Scientist: The target is a bacterial pyridoxamine 5'-phosphate oxidase family protein: MTEHTTTTLHTRANRLLDTASFITLATCNDTGTPWASTVNYVVLRSPLRLIWYSMTQAQHSINIERQPMLSGSIFRTDLGELSPPAGLDGLQLLGDGRALPDEEAEAIHTLYYRLNFPDPELRKSWQLPLTEFLEGGRRRFYEMRPHSLWLLDLDQWREDKVDQRIAVDISQLA

The starting design is a 64-residue minibinder: MSREERVEELAEKIRKHGEENGYNPDSVEAVVKALEDTKNDSIIDLAEQMDYDQMIIFLEFLER

Co-folded model of the target and the binder:
Amino acid sequence: MTEHTTTTLHTRANRLLDTASFITLATCNDTGTPWASTVNYVVLRSPLRLIWYSMTQAQHSINIERQPMLSGSIFRTDLGELSPPAGLDGLQLLGDGRALPDEEAEAIHTLYYRLNFPDPELRKSWQLPLTEFLEGGRRRFYEMRPHSLWLLDLDQWREDKVDQRIAVDISQLA
Amino acid sequence: MSREERVEELAEKIRKHGEENGYNPDSVEAVVKALEDTKNDSIIDLAEQMDYDQMIIFLEFLER
Repeated sequence: MTEHTTTTLHTRANRLLDTASFITLATCNDTGTPWASTVNYVVLRSPLRLIWYSMTQAQHSINIERQPMLSGSIFRTDLGELSPPAGLDGLQLLGDGRALPDEEAEAIHTLYYRLNFPDPELRKSWQLPLTEFLEGGRRRFYEMRPHSLWLLDLDQWREDKVDQRIAVDISQLA
Repeated sequence: MSREERVEELAEKIRKHGEENGYNPDSVEAVVKALEDTKNDSIIDLAEQMDYDQMIIFLEFLER
């Protein structure tokens, strides 16, 4: 009963993860040069994973494969008829990324396209063949496994205009 | 570069990327039309910042 604040944070985080569809990744090369890139993702649960695909020669793909630590930012896109600033929200993630190996690619290929393009006609229009995501192909599926997530402290910001973040326990997200 | 010129350059890149990947031409042209019809310059700004795979998915999502 008294877990209202914690439930509210979990609800905000899950809503953002489930609905935003795009994340801006921050990756670095192995000498610390940063790179920002926006990718379309699907979310998988138990454990929490963000899945996207990219060409292996994209800069963020090169960065991830050389050193896997990355962060990301998601903002709320499902405002409907709300006008900003009403309903605005976002989160930041920190975790590790990797290219998925061939033995994981077929299952993820099926899942990604069904989640991202539930309409079969659109899925047929945009689905790339599995071989694009295997050894010798131009692409891979990538995953980020977040180990840290933060939300803006909206109550503090409304009161004092102070930009503080609240850590959310990822193990408790659905 | 004018707004019209930016959109034409993006449309050319989208069509070339679609041909290289064997996408359905009707779907590619629908994405190009979404870009051409947008009244929100931020859509153009965002599309220009994305890799081509992500730009096409982004524009497809705007059709929904």

Where do they meet?

Colleague: The site spans target strands carrying Phe22, Asn40, Tyr53 and Arg139, helical residues including Asn116 and Trp126, and nearby loops. The binder presents its fourth helix and the stretch from Asn21 to Val31. All structures and binding outcomes here come from computation, not measurement.

Scientist: The binder's loop residue Met50 grazes target Thr38, while its Asp53 lies against target Tyr53 and forms a salt bridge with Arg139. Do Met50His and Asp53Gln leave binding unchanged?

Colleague: No, predicted binding drops sharply, and the variant has no reliable placement. Neutral glutamine cannot keep the salt bridge, a likely cost, though histidine may contribute.

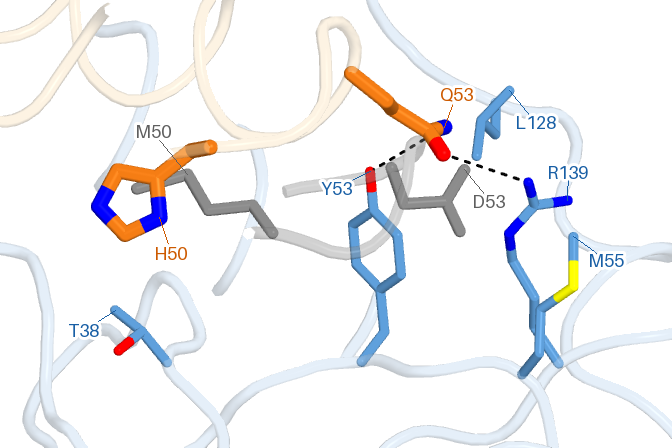
Asp53Gln and Met50His near target Thr38, Tyr53 and Arg139, with old side chains gray, new ones orange and target residues blue. These views use one predicted model apiece and draw its polar contacts as dashes; the text follows the consensus of the predictions, so the two can differ.

Scientist: Binder Glu20, in the first helix, brushes target Arg138, and the binder's terminal Arg64 hydrogen-bonds to the backbone of target Asn116. Do Glu20Arg and Arg64Ala improve on the running best, still the starting design?

Colleague: No, predicted binding declines steeply. Alanine makes no lasting contact, and binder Phe61 leaves target Ser21. The new arginine still brushes Arg138, so like charges may repel.

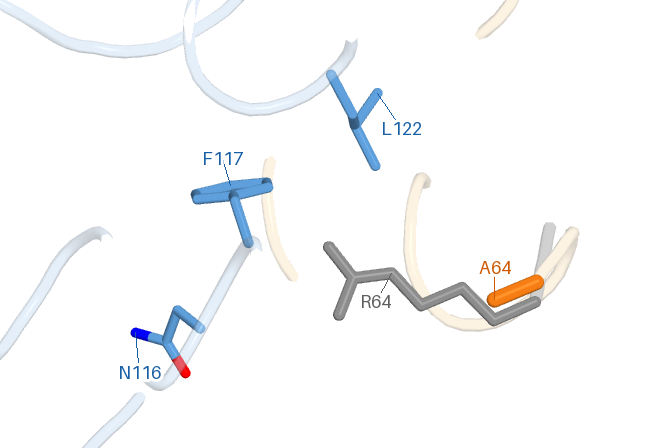
Arg64Ala with target Asn116, Phe117 and Leu122.

Scientist: Binder Asn21, also in the first helix, touches target Leu128 and hydrogen-bonds to Arg138 and Arg139. With Asn21Glu, plus Asp53Glu at the salt bridge, would the binder hold more firmly?

Colleague: No, far less firmly in the prediction, with no dependable pose. Acids ought to suit arginines, so side-chain length may matter here as well as charge.

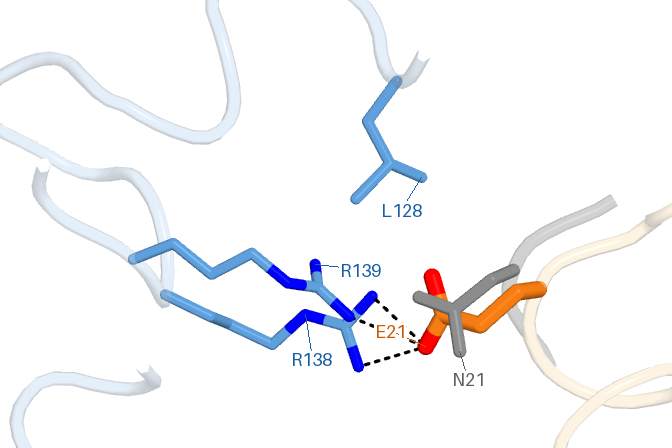
Asn21Glu with target Leu128, Arg138 and Arg139.

Scientist: Binder Phe58, in the fourth helix, rests on target Phe22. True or false: Phe58Val, with Arg64Ile at the contact to target Asn116, would cost binding.

Colleague: True, much of the predicted binding is lost, and the pose is uncertain. Valine probably cannot replace the contact between aromatic rings, and isoleucine gives up arginine's charge and hydrogen bonding.

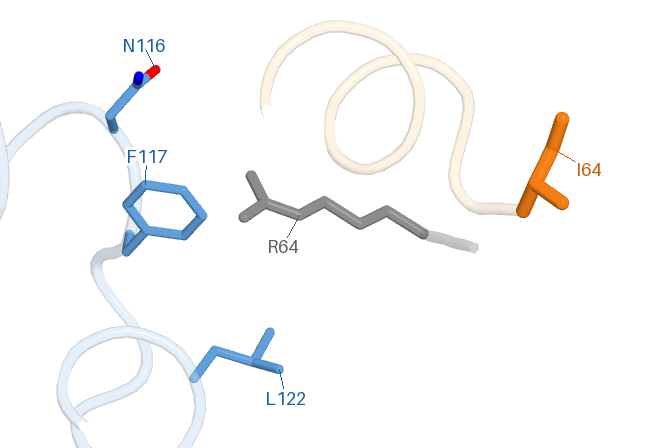
Arg64Ile laid onto the earlier design's pose, with target Asn116, Phe117 and Leu122.

Scientist: The binder's loop residue Asp51 skims target Ala58 and His60. Its fourth-helix Gln54 touches target Val39 and hydrogen-bonds to the backbones of Asn40 and Tyr53. Do Asp51Glu and Gln54Asp make it less effective?

Colleague: No, it is predicted to bind more effectively, and this becomes the running best. Glu51 remains peripheral, while Asp54 keeps the Val39 contact and Asn40 bond. Binder Ile57 trades target Tyr53 for Phe117 and Trp126, although binder Glu60 loses its bond to target Trp126 and binder Phe61 leaves target Asn116. The shorter aspartate may seat the helix better, but neither change is tested alone.

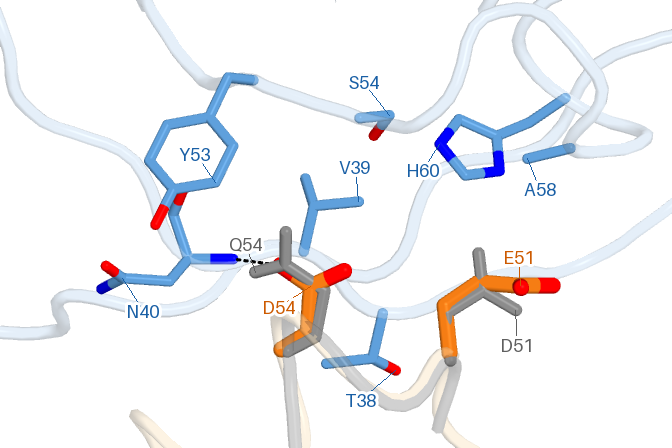
Gln54Asp and Asp51Glu with target Val39, Asn40, Tyr53, Ala58 and His60.

Scientist: Binder Gln49, in the third helix, has no stable target contact, and Arg64 started out bonded to target Asn116. Do Gln49Ser and Arg64Lys leave binding unchanged?

Colleague: No, computed binding goes up, and both are carried forward. Neither new residue steadily touches the target, so the benefit is probably indirect. Binder Met50 settles against target Phe22, binder Phe61 reaches target Phe117, and binder Glu60 regains its bond to target Trp126.

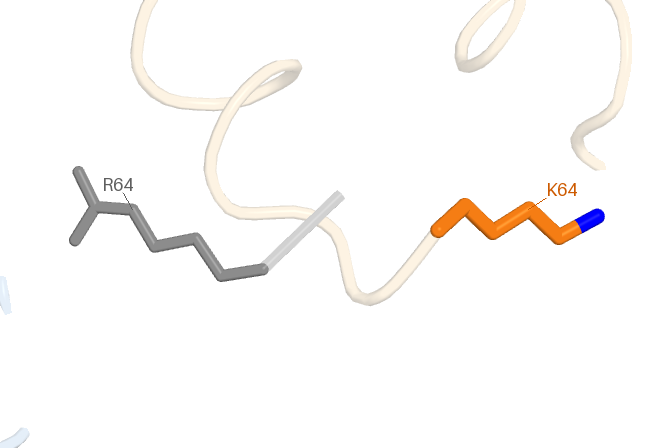
Arg64Lys, with the old binder laid onto the new pose.

Scientist: Binder Ser27, in the second helix, hydrogen-bonds to target Ser125 and touches Trp126. Binder Glu60, in the fourth, lies against target Leu122 and Trp126, bonding to the latter. Do Ser27Ala and Glu60Phe improve on the running best?

Colleague: No, predicted binding declines greatly. Both keep their packing, and phenylalanine adds target Phe117, but both hydrogen bonds vanish. Binder Ile57 and Phe61 also lose Phe117, suggesting that the new ring displaces its neighbours.

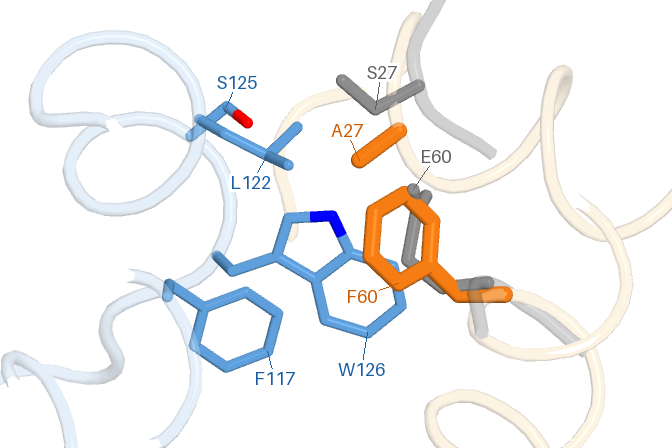
Glu60Phe and Ser27Ala with target Phe117, Leu122, Ser125 and Trp126.

Scientist: Binder Ile56, one turn from Glu60, also leans on target Trp126. With Ile56Met and Glu60Tyr, would the binder hold more firmly?

Colleague: No, it is expected to hold less firmly. Both positions keep their packing partners, but the bond to Trp126 goes, and binder Phe61 leaves target Ser21 and Phe22. Extra bulk seems a poor substitute for glutamate's hydrogen bond.

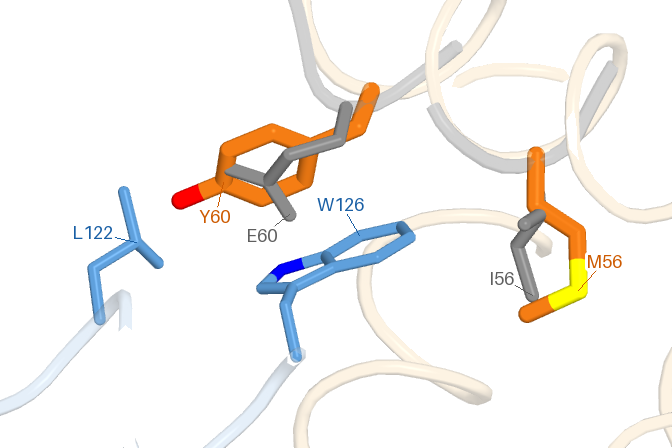
Glu60Tyr and Ile56Met with target Leu122 and Trp126.

Scientist: Binder Met50 now rests on target Phe22 and Thr38, and the binder's fourth-helix Phe61 on target Ser21, Phe22 and Phe117. True or false: Met50Trp and Phe61Tyr would cost binding.

Colleague: True, predicted binding falls. Tryptophan keeps methionine's partners, tyrosine exchanges Phe117 for hydrogen bonds to target Asn116, and binder Glu51 gains bonds to target Ser54 and Met55. Binder Glu60 loses target Leu122, but the contacts do not clearly explain the decline.

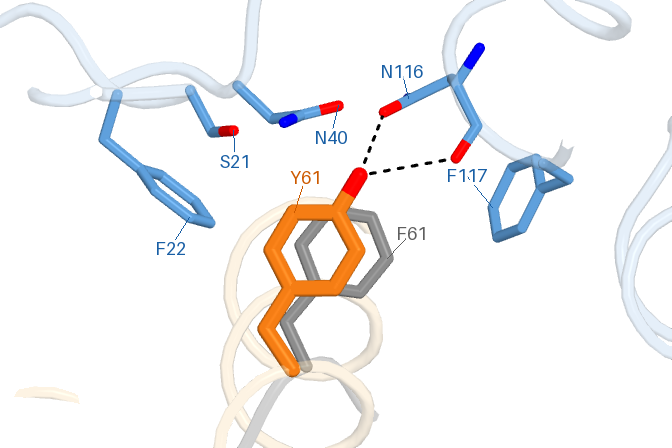
Phe61Tyr with target Ser21, Phe22, Asn116 and Phe117.

Scientist: Do Met50Val, at that same loop contact, and Asp54Gly, where the binder meets target Val39 and Asn40, make it less effective?

Colleague: Yes, far less effective, as modelled. Valine keeps only target Phe22, and glycine hardly reaches Phe22 or Asn40. New contacts from binder Glu51 to target Ser37, Thr38 and His60 do not compensate. Glycine removes the Asn40 bond and may also loosen the helix.

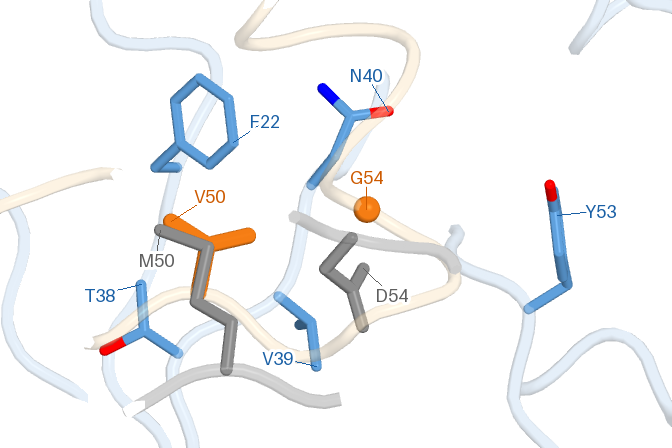
Asp54Gly and Met50Val with target Phe22, Thr38, Val39 and Asn40.

Scientist: The binder's loop residue Tyr23 lies against target Trp126 and Leu128, and its Phe61 against target Ser21, Phe22 and Phe117. Do Tyr23Val and Phe61Val leave binding unchanged?

Colleague: No, predicted binding goes far down, with no trustworthy pose. Replacing two rings with small side chains plausibly leaves both patches poorly covered.

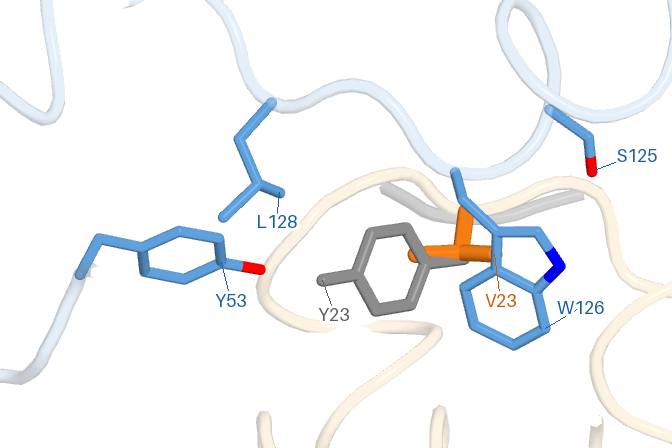
Tyr23Val with target Tyr53, Ser125, Trp126 and Leu128.

Scientist: Binder Glu51 only grazes target Ala58 and His60, while binder Asp53 pairs with target Arg139. Do Glu51Lys and Asp53Leu improve on the running best?

Colleague: No, computed binding declines heavily, and no convincing placement emerges. Leucine cannot form the salt bridge. Every variant replacing Asp53 fares badly, which suggests it matters, though each carries another change.

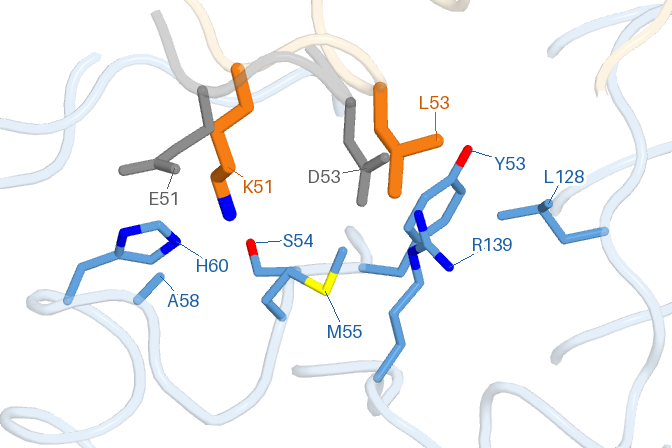
Glu51Lys and Asp53Leu laid onto the earlier design's pose, with target Tyr53, Ala58, His60 and Arg139.

Scientist: Binder Asp54 bonds to the backbone of target Asn40, and binder Ile57, one turn along, touches target Asn40, Phe117 and Trp126. Would Asp54Met and Ile57Met give a firmer hold?

Colleague: No, the predicted hold is much weaker, and the pose unresolved. Methionine cannot reproduce aspartate's hydrogen bond, and its flexible chain may fit less snugly than branched isoleucine.

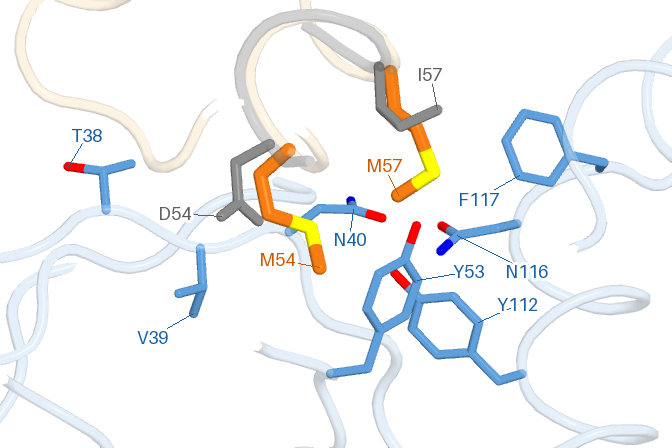
Ile57Met and Asp54Met with target Val39, Asn40, Tyr53 and Phe117.

Scientist: Binder Tyr23 covers target Trp126 and Leu128, and binder Phe61 the patch around target Phe22. True or false: Tyr23Trp and Phe61Lys would cost binding.

Colleague: False; predicted binding is about the same, and the running best stays. Tryptophan keeps both contacts and adds a bond to the Trp126 backbone. Lysine gives up the ring's packing but hydrogen-bonds to the side chain and backbone of target Asn116. Both changes may be neutral, or they may offset each other.

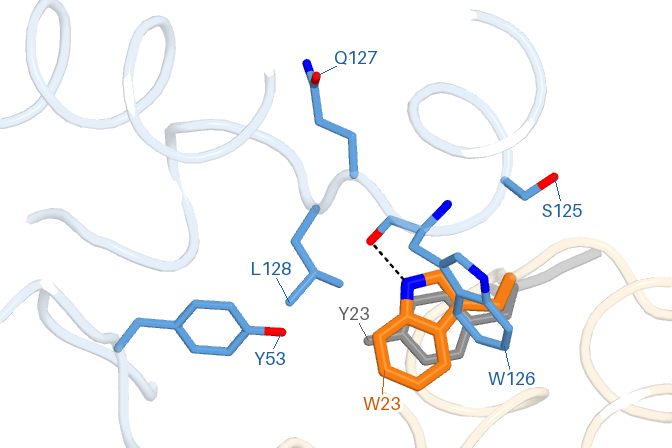
Tyr23Trp with target Ser125, Trp126, Gln127 and Leu128.

Scientist: Binder Asp54 meets target Val39 and Asn40, and binder Ile56 meets target Trp126. Do Asp54Glu and Ile56His make the binder less effective?

Colleague: Yes, much less effective in the prediction. Glutamate touches Val39 and Asn40 without the backbone bond, so charge alone seems insufficient. Histidine still meets Trp126, but its polarity may suit that ring less well.

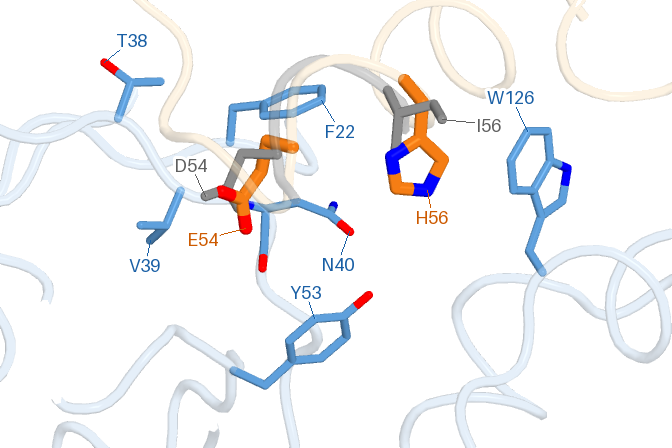
Asp54Glu and Ile56His with target Val39, Asn40 and Trp126.

Scientist: Take Ile56Val, against target Trp126, with Phe61Lys, where the ring touches target Ser21, Phe22 and Phe117. Do they leave binding unchanged?

Colleague: No, predicted binding goes up, making this the running best. Valine keeps the Trp126 contact, and lysine again bonds to target Asn116. Since the same lysine gives no net gain alongside Tyr23Trp, the smaller valine may help, but its effect is not isolated.

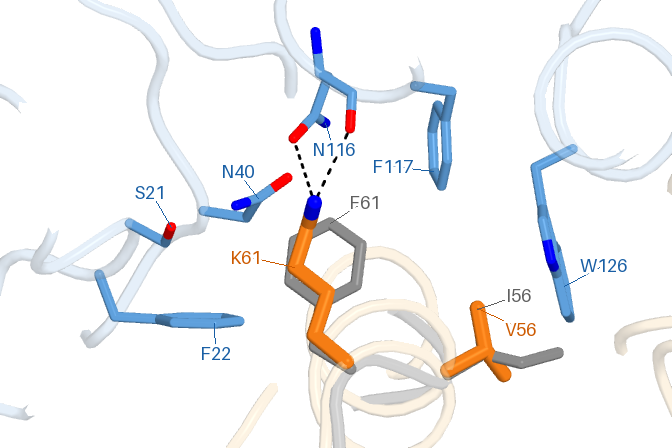
Phe61Lys and Ile56Val with target Ser21, Phe22, Asn116, Phe117 and Trp126.

Scientist: Which design is best overall?

Colleague: The one carrying Gln49Ser, Asp51Glu, Gln54Asp, Ile56Val, Phe61Lys and Arg64Lys. It is predicted to bind far better than the start, with a confidently modelled interface.

Its sequence is: MSREERVEELAEKIRKHGEENGYNPDSVEAVVKALEDTKNDSIIDLAESMEYDDMVIFLEKLEK

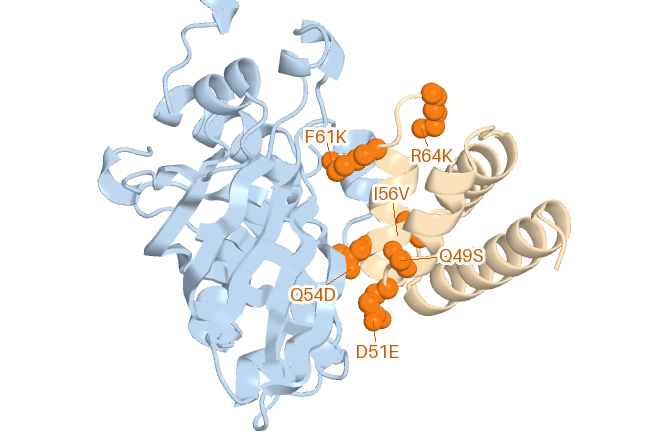
The whole final complex, with the target pale blue, the binder pale orange and side chains that differ from the start as orange spheres.

Scientist: What does this target want from a binder?

Colleague: The predictions favor short polar side chains facing the target's strands: binder Asp53 for target Arg139, binder Asp54 for the backbone of target Asn40, and binder Asn21 for target Arg138 and Arg139.

Around target Trp126, they favor an aromatic residue at binder position 23, a compact hydrophobic one at 56, and hydrogen bonds from binder Ser27 and Glu60. Binder Ile57 covers target Phe117, and binder Met50 and Phe58 cover target Phe22. Binder position 61 can take phenylalanine for packing or lysine for bonding to target Asn116.

Because the changes come in pairs, these preferences are inferences. The predictions argue against lengthening or neutralizing the binder's aspartates at 53 and 54, shrinking its interface rings to valine, or putting an aromatic ring at position 60.